User: The target is CzcR from Bacillales, a transcriptional regulator with a helix-turn-helix DNA-binding domain. The binder is a 94-residue minibinder.
Target sequence: MSLTKLEIFLKTVEMGNLSRAAEAMNVTQSGVSHAIRSLELEYGFQLLSRNKTGVRLTENGERVLTHVREVVNHNERLKQTVAEINGIVAGTLRIGTFTSVSIHWLPAIIHRFHLEYPRIEIKLMEGDYGMIETWIQQGVIDLGFMSLPSAGHLESIPLRKDRMLCVLPKNHSLSKQSIIQYDQLEKEPFIMPASSCGYDVRKVLEAARIHLDIQFETGDDHAIVAMVENGLGISVMSELALQGQCENVTVVELEDKPTRSLGLSLTSIKHALPATKRFIEHTQKWLDGD
Starting binder: MDYKLIRILRFENFSFLFLTNEDDDILVLYVRDSGKAYVTDLDNKSLGYVPFPNLSEIADDAEAIVPLNEDEAAQIRITKKDPDEIQVTITEKK
Where does the binder sit?

Reply: Mostly on the target's helix from Ser102 to Arg112 and the strand from Ile122 to Glu126, with His222 and the Gln243 loop at the edge. Leu106, Pro107, Ile110 and Leu124 make a greasy patch, and Glu126, Arg112 and the histidines add polar or charged spots. Nobody has measured binding here: the structures and the effects alike are a prediction model's output.

User: Round 1 is Phe14→His/Val28→Met/Tyr49→Ser. In the binder, Phe14 (strand 2) packs on the target's Leu124 and Glu126, Val28 (strand 3) on Pro107, and Tyr49 (strand 5) on His222 and Gln245. Which direction does binding move?

Reply: Downward, and by a lot, in the prediction. The model finds no pose it trusts, so the new contacts can't be read. One plausible factor is that His14 is more polar than Phe beside Leu124, but the three replacements are not separated. The starting design remains the reference.

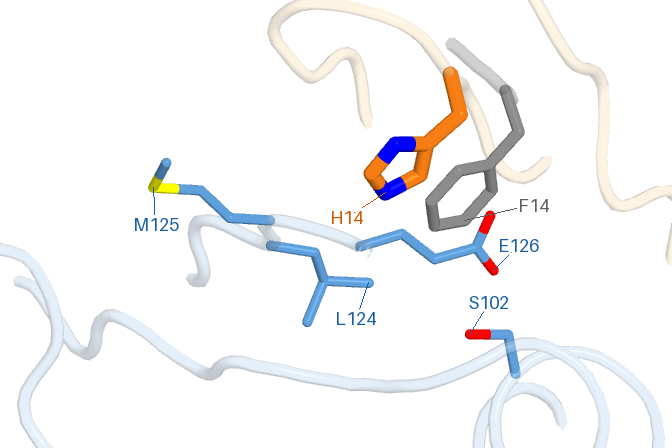
Phe14→His near the target's Ser102, Leu124, Met125 and Glu126, with the old side chain gray, the new one orange and the target's residues blue. These views use one predicted model apiece and draw its polar contacts as dashes; the discussion ignores those that don't recur across predictions.

User: Round 2 is Phe16→Tyr/Tyr30→Val/Asn69→Ser. Phe16 (strand 2) packs on the target's Ser102, Leu106, Pro107, Ile110 and Leu124. Tyr30 (strand 3) packs on Ser102, Ile103 and Glu126 and hydrogen-bonds to Glu126. Asn69, in a loop, has no steady contact. What's the effect on binding?

Reply: Positive, as predicted. Tyr16 hydrogen-bonds to the backbone of the target's Ser102 and still packs on Leu106, Pro107 and Leu124. Val30 keeps only Ile103, and Ser69 touches nothing. The binder's Glu12 also gains a salt bridge with the target's Arg20, while Ser46 loses its hydrogen bond to Gln243. Tyr16 may help by adding a polar contact while keeping its ring on the greasy patch. All three replacements carry forward into the new reference.

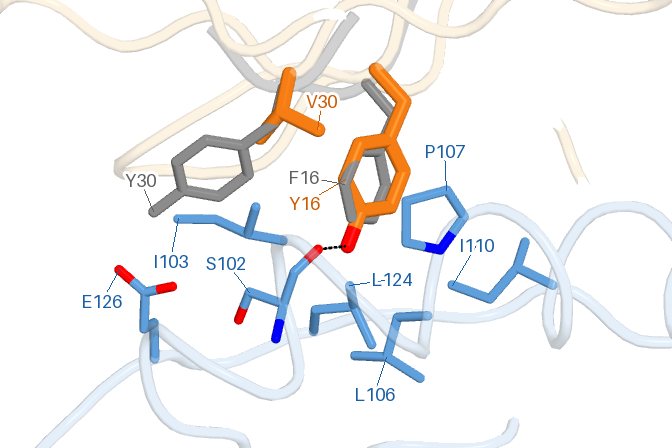
Phe16→Tyr and Tyr30→Val beside the target's Ser102, Ile103, Leu106, Pro107, Ile110, Leu124 and Glu126.

User: Round 3 is Phe14→Leu/Lys36→Gly/Leu42→Ala. Phe14 now packs on the target's Ser102, Leu124 and Glu126. Lys36 (strand 4) has a salt bridge with Asp220 and contacts His222, and Leu42, in a loop, packs on Ala108 and His111. A colleague thinks this variant binds more poorly than the reference. True?

Reply: Yes, the prediction sides with your colleague. Leu14 keeps only Glu126, Gly36 reaches nothing, and Ala42 is just within range of Ala108 and Arg112. Leu14 is smaller than Phe and has no ring, which may explain part of the loss. The reference is unchanged.

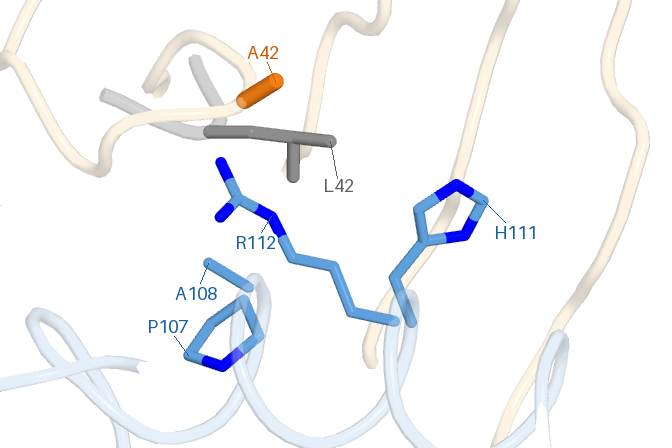
Leu42→Ala near the target's Pro107, Ala108, His111 and Arg112.

User: Round 4 is Phe14→Tyr/Arg32→Asn/Tyr38→Val. Phe14 has the contacts just described. Arg32 (strand 3) forms a salt bridge with the target's Glu126. Tyr38 (strand 4) packs on Ile103 and His104 and hydrogen-bonds to His104 and the backbone of Gln243. Up, down, or flat?

Reply: Down, far down by the model's estimate. Tyr14 gains hydrogen bonds to the target's Ser102 and Glu126 but no longer packs on Leu124. Asn32 makes no steady contact, and Val38 keeps only Ile103. The new hydrogen bonds apparently don't repay what the set loses. The reference stands.

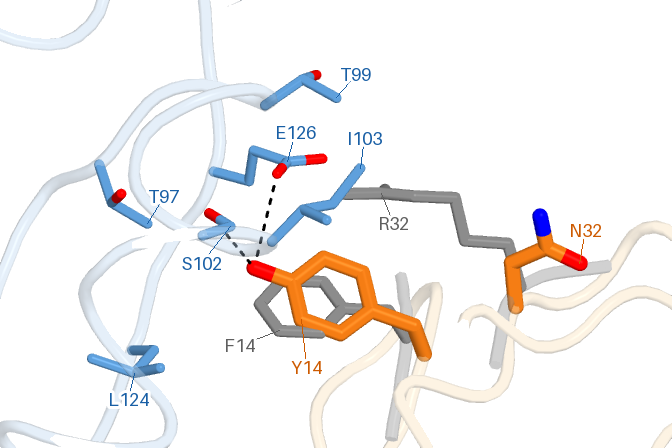
Phe14→Tyr and Arg32→Asn near the target's Thr97, Thr99, Ser102, Ile103, Leu124 and Glu126.

User: Round 5 is Phe14→Lys/Tyr38→Ser/Asn44→Tyr. Phe14 and Tyr38 are as before; Asn44, in a loop, lightly contacts the target's His104, Gln243 and Trp286. Which direction does binding move?

Reply: Sharply downward, on the prediction. No dependable pose emerges, so the new contacts stay unknown. A charged Lys14 probably suits Leu124 poorly, though the other two changes could matter as much. The reference is kept.

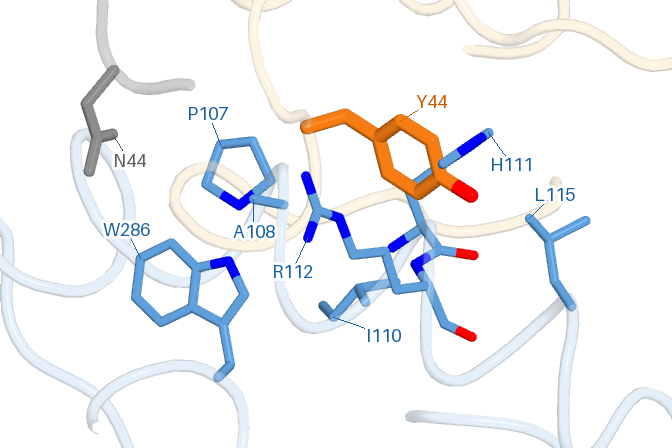
Asn44→Tyr, laid onto the earlier design's pose, near the target's Pro107, Ala108, Ile110, His111, Arg112, Leu115 and Trp286.

User: Round 6 is Phe11→Val/Tyr16→Lys/Gly48→Tyr. Phe11, in a loop, packs on the target's Lys123 and Leu124. Tyr16 has its Ser102 hydrogen bond and its packing on Leu106, Pro107 and Leu124. Gly48 (strand 5) only just meets Gly244. The effect?

Reply: Negative, and strongly so in the model. Again the placement is too uncertain to read contacts from. Lys16 would bring a charge to a greasy patch, a likely but unisolated cause. The reference holds.

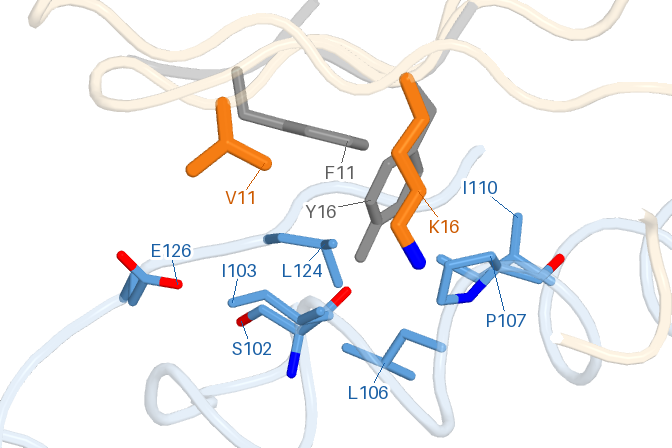
Tyr16→Lys and Phe11→Val, laid onto the earlier design's pose, near the target's Ser102, Ile103, Leu106, Pro107, Ile110, Leu124 and Glu126.

User: Round 7 is Leu47→Ile/Val66→Leu/Thr79→Glu, in strands 5, 6 and 7. None of the three old residues steadily touches the target. Does this variant bind more poorly, as my colleague thinks?

Reply: No, binding is predicted to be comparable. Ile47 comes just within reach of the target's Gly244; Leu66 and Glu79 touch nothing. That fits positions lying off the interface. The reference doesn't change.

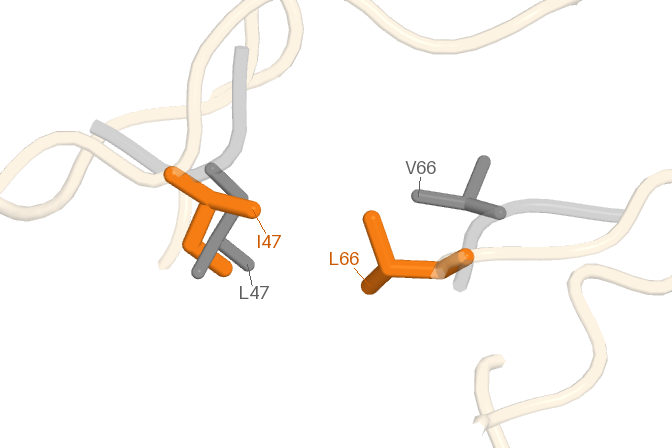
Leu47→Ile and Val66→Leu, with no target residue close enough to be drawn.

User: Round 8 is Phe14→Tyr/Gly48→Ala/Tyr49→Trp. Phe14 and Gly48 are as before, and Tyr49 now packs on the target's His222 alone. Up, down, or flat?

Reply: Down, according to the prediction. Tyr14 packs on Ile103 and Glu126 but loses Leu124, Ala48 touches nothing, and Trp49 packs on Ile103 and His222. The binder's Glu12 and Arg32 also lose their salt bridges with the target's Arg20 and Glu126. The larger Trp ring gains a contact, yet that seems not to offset the losses. The reference remains.

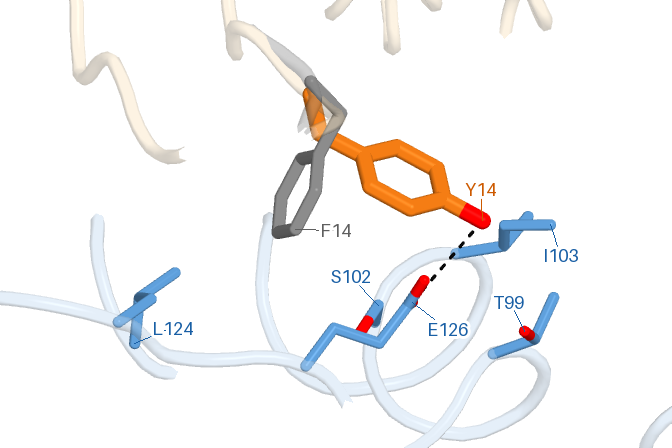
Phe14→Tyr near the target's Thr99, Ser102, Ile103, Leu124 and Glu126.

User: Round 9 is Phe11→Leu/Ile26→Leu/Tyr38→Lys. Phe11 packs on the target's Lys123 and Leu124, Ile26 (strand 3) on His111, and Tyr38 on Ile103 and His104, with its hydrogen bonds. Which way does binding go?

Reply: Down by a wide margin, the model expects. It settles on no reliable pose. Lys38 swaps a ring for a charged chain beside Ile103, which may hurt, but nothing here isolates it. The reference stays put.

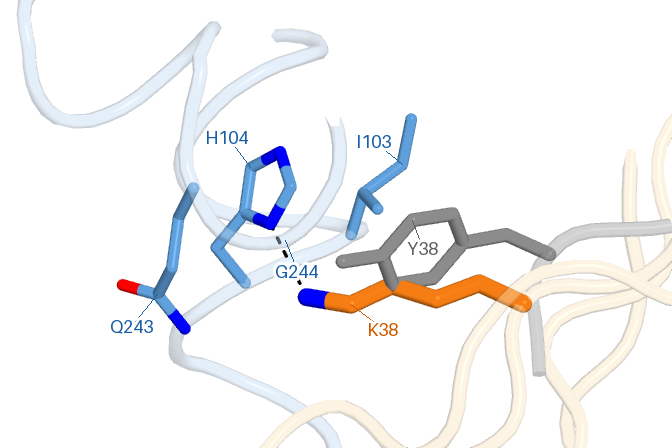
Tyr38→Lys near the target's Ile103, His104, Gln243 and Gly244.

User: Round 10 is Phe11→Leu/Tyr16→Phe/Leu42→Phe. The old residues' contacts are as already described. The effect?

Reply: Negative, with a large predicted drop. Leu11 keeps Leu124 but not Lys123. Phe16 packs on Ser102, Leu106, Pro107, Ile110 and Leu124 but has no hydrogen bond, and Phe42 packs on His111 and Arg112. Losing the Tyr16 hydroxyl may contribute, as round 2 would suggest. The reference is retained.

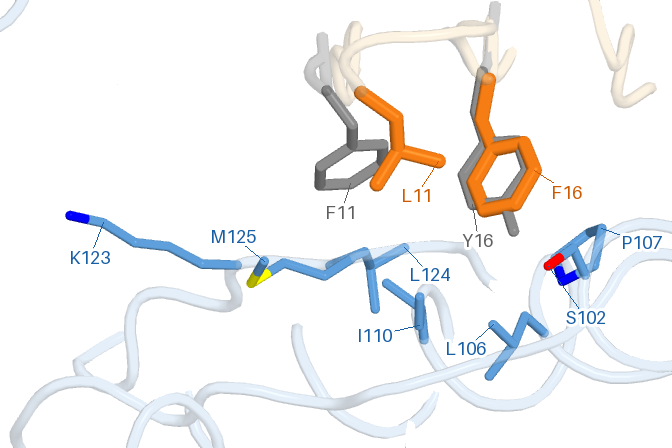
Tyr16→Phe and Phe11→Leu near the target's Ser102, Leu106, Pro107, Ile110, Lys123, Leu124 and Met125.

User: Round 11 is Arg7→Met/Phe11→Leu/Tyr49→Arg. Arg7 (strand 1) packs on the target's His114; Phe11 and Tyr49 are as before. My colleague again expects poorer binding than the reference. Right?

Reply: Yes, and the predicted loss is large. Yet Met7 still packs on His114, Leu11 still meets Lys123 and Leu124, and Arg49 gains a salt bridge with Asp220 and a hydrogen bond to His222. These contacts don't explain so big a drop. The reference is not replaced.

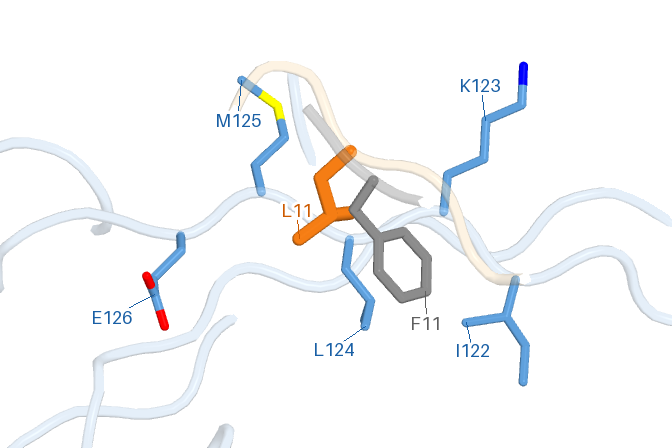
Phe11→Leu near the target's Ile122, Lys123, Leu124, Met125 and Glu126.

User: Round 12 is Thr20→Glu/Leu42→Ala/Asn44→Gly. Thr20 (strand 2) touches nothing, Leu42 packs on the target's Ala108 and His111, and Asn44 makes only light contacts. Up, down, or flat?

Reply: Flat, in the model's view. Glu20 touches nothing, Ala42 makes only light contacts, and Gly44 hydrogen-bonds to Gln243 through its own backbone. That bond may help offset the smaller side chains. The reference carries on.

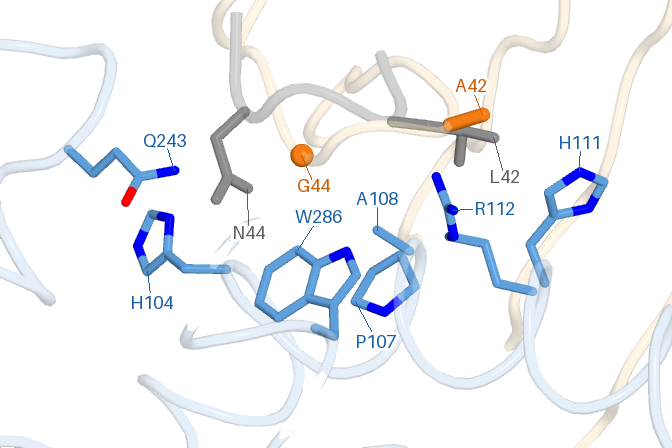
Leu42→Ala and Asn44→Gly near the target's His104, Pro107, Ala108, His111, Arg112, Gln243 and Trp286.

User: Round 13 is Ile26→Glu/Leu42→Asn/Tyr49→Gln. Ile26 packs on the target's His111, Leu42 on Ala108 and His111, and Tyr49 on His222. Which direction?

Reply: Downward, by prediction. Glu26 hydrogen-bonds to His111, and Gln49 both packs on and hydrogen-bonds to His222, but Asn42 only grazes Arg112. Polar Asn42 may be a poor stand-in for greasy Leu next to Ala108. The reference is the same.

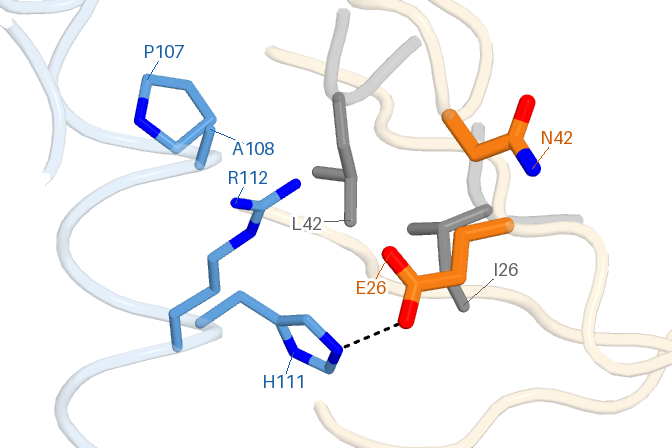
Leu42→Asn and Ile26→Glu near the target's Pro107, Ala108, His111 and Arg112.

User: Round 14 is Val28→Thr/Val30→Ala/Arg32→Leu, all in strand 3. Val28 packs on the target's Pro107, Val30 on Ile103, and Arg32 pairs with Glu126. The effect?

Reply: Neutral, as modelled. Thr28 still packs on Pro107 and Ala30 on Ile103, while Leu32 gives up the salt bridge and packs on Ile103. That greasy contact may compensate for the lost charge pair. The reference is kept as is.

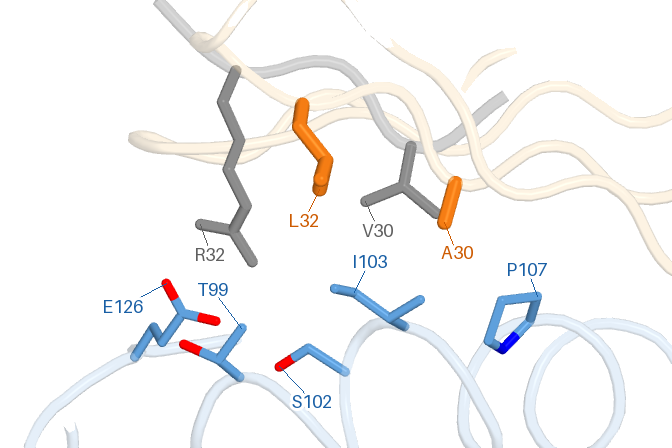
Arg32→Leu and Val30→Ala near the target's Thr99, Ser102, Ile103, Pro107 and Glu126.

User: Round 15 is Val28→Ile/Thr40→Leu/Glu63→Ser. Val28 packs on the target's Pro107; Thr40 (strand 4) and Glu63 (strand 6) have no steady contact. Does this bind more poorly than the reference, as my colleague believes?

Reply: No, it is predicted to bind more strongly. Ile28 still packs on Pro107, Leu40 lies lightly against Ile103 and Pro107, and Ser63 touches nothing. The binder's Val30 also gains Pro107, and Asn44 hydrogen-bonds to the backbone of His104, though Lys36 loses Asp220 and His222. Slightly more greasy surface near Pro107 may be the reason. All three replacements carry forward.

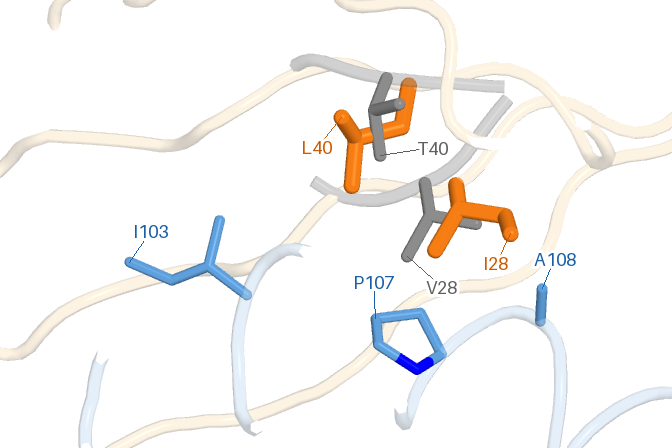
Val28→Ile and Thr40→Leu near the target's Ile103, Pro107 and Ala108.

User: Which design is best overall?

Reply: The round 15 design, predicted to bind better than the start. It carries Tyr16, Ile28, Val30, Leu40, Ser63 and Ser69.
Final binder: MDYKLIRILRFENFSYLFLTNEDDDILILVVRDSGKAYVLDLDNKSLGYVPFPNLSEIADDASAIVPLSEDEAAQIRITKKDPDEIQVTITEKK

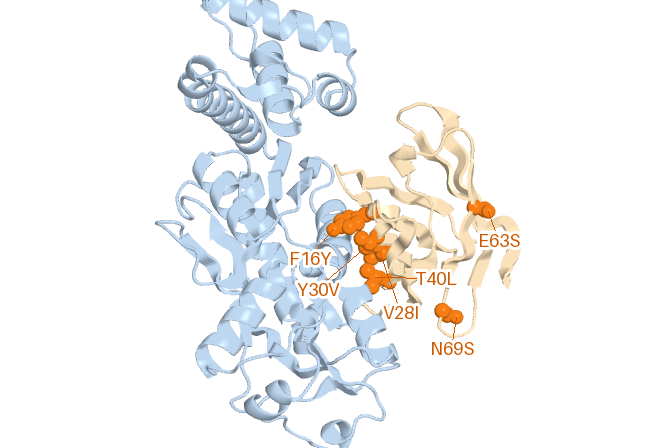
The whole final complex, target pale blue and binder pale orange, with the side chains that differ from the start as orange spheres.

User: So what does this target want from a binder?

Reply: The predictions favor aromatic rings over the greasy patch: Phe11 and Phe14 at Leu124, and Tyr16, whose hydroxyl also reaches the Ser102 backbone. Every set that replaces Phe11 or Phe14 loses, as do both that replace Tyr16. Tyr38 by Ile103 and Tyr49 on His222 look worth keeping for the same reason.

Around Pro107 and Ile103, compact greasy side chains suit positions 28, 30 and 40. Ile26 on His111 is also best left alone. Leu42 is less clear: Ala appears in one losing set and one neutral one, while the sets with Asn or Phe lose.

Charge pairs look secondary. Arg32 can become Leu in a neutral set, and the best design does without Lys36's contacts. Avoid Lys at 14, 16 or 38, and don't count on a new hydrogen bond to repay lost packing. Since replacements always came in threes, these are leanings about positions, not proof for any single one.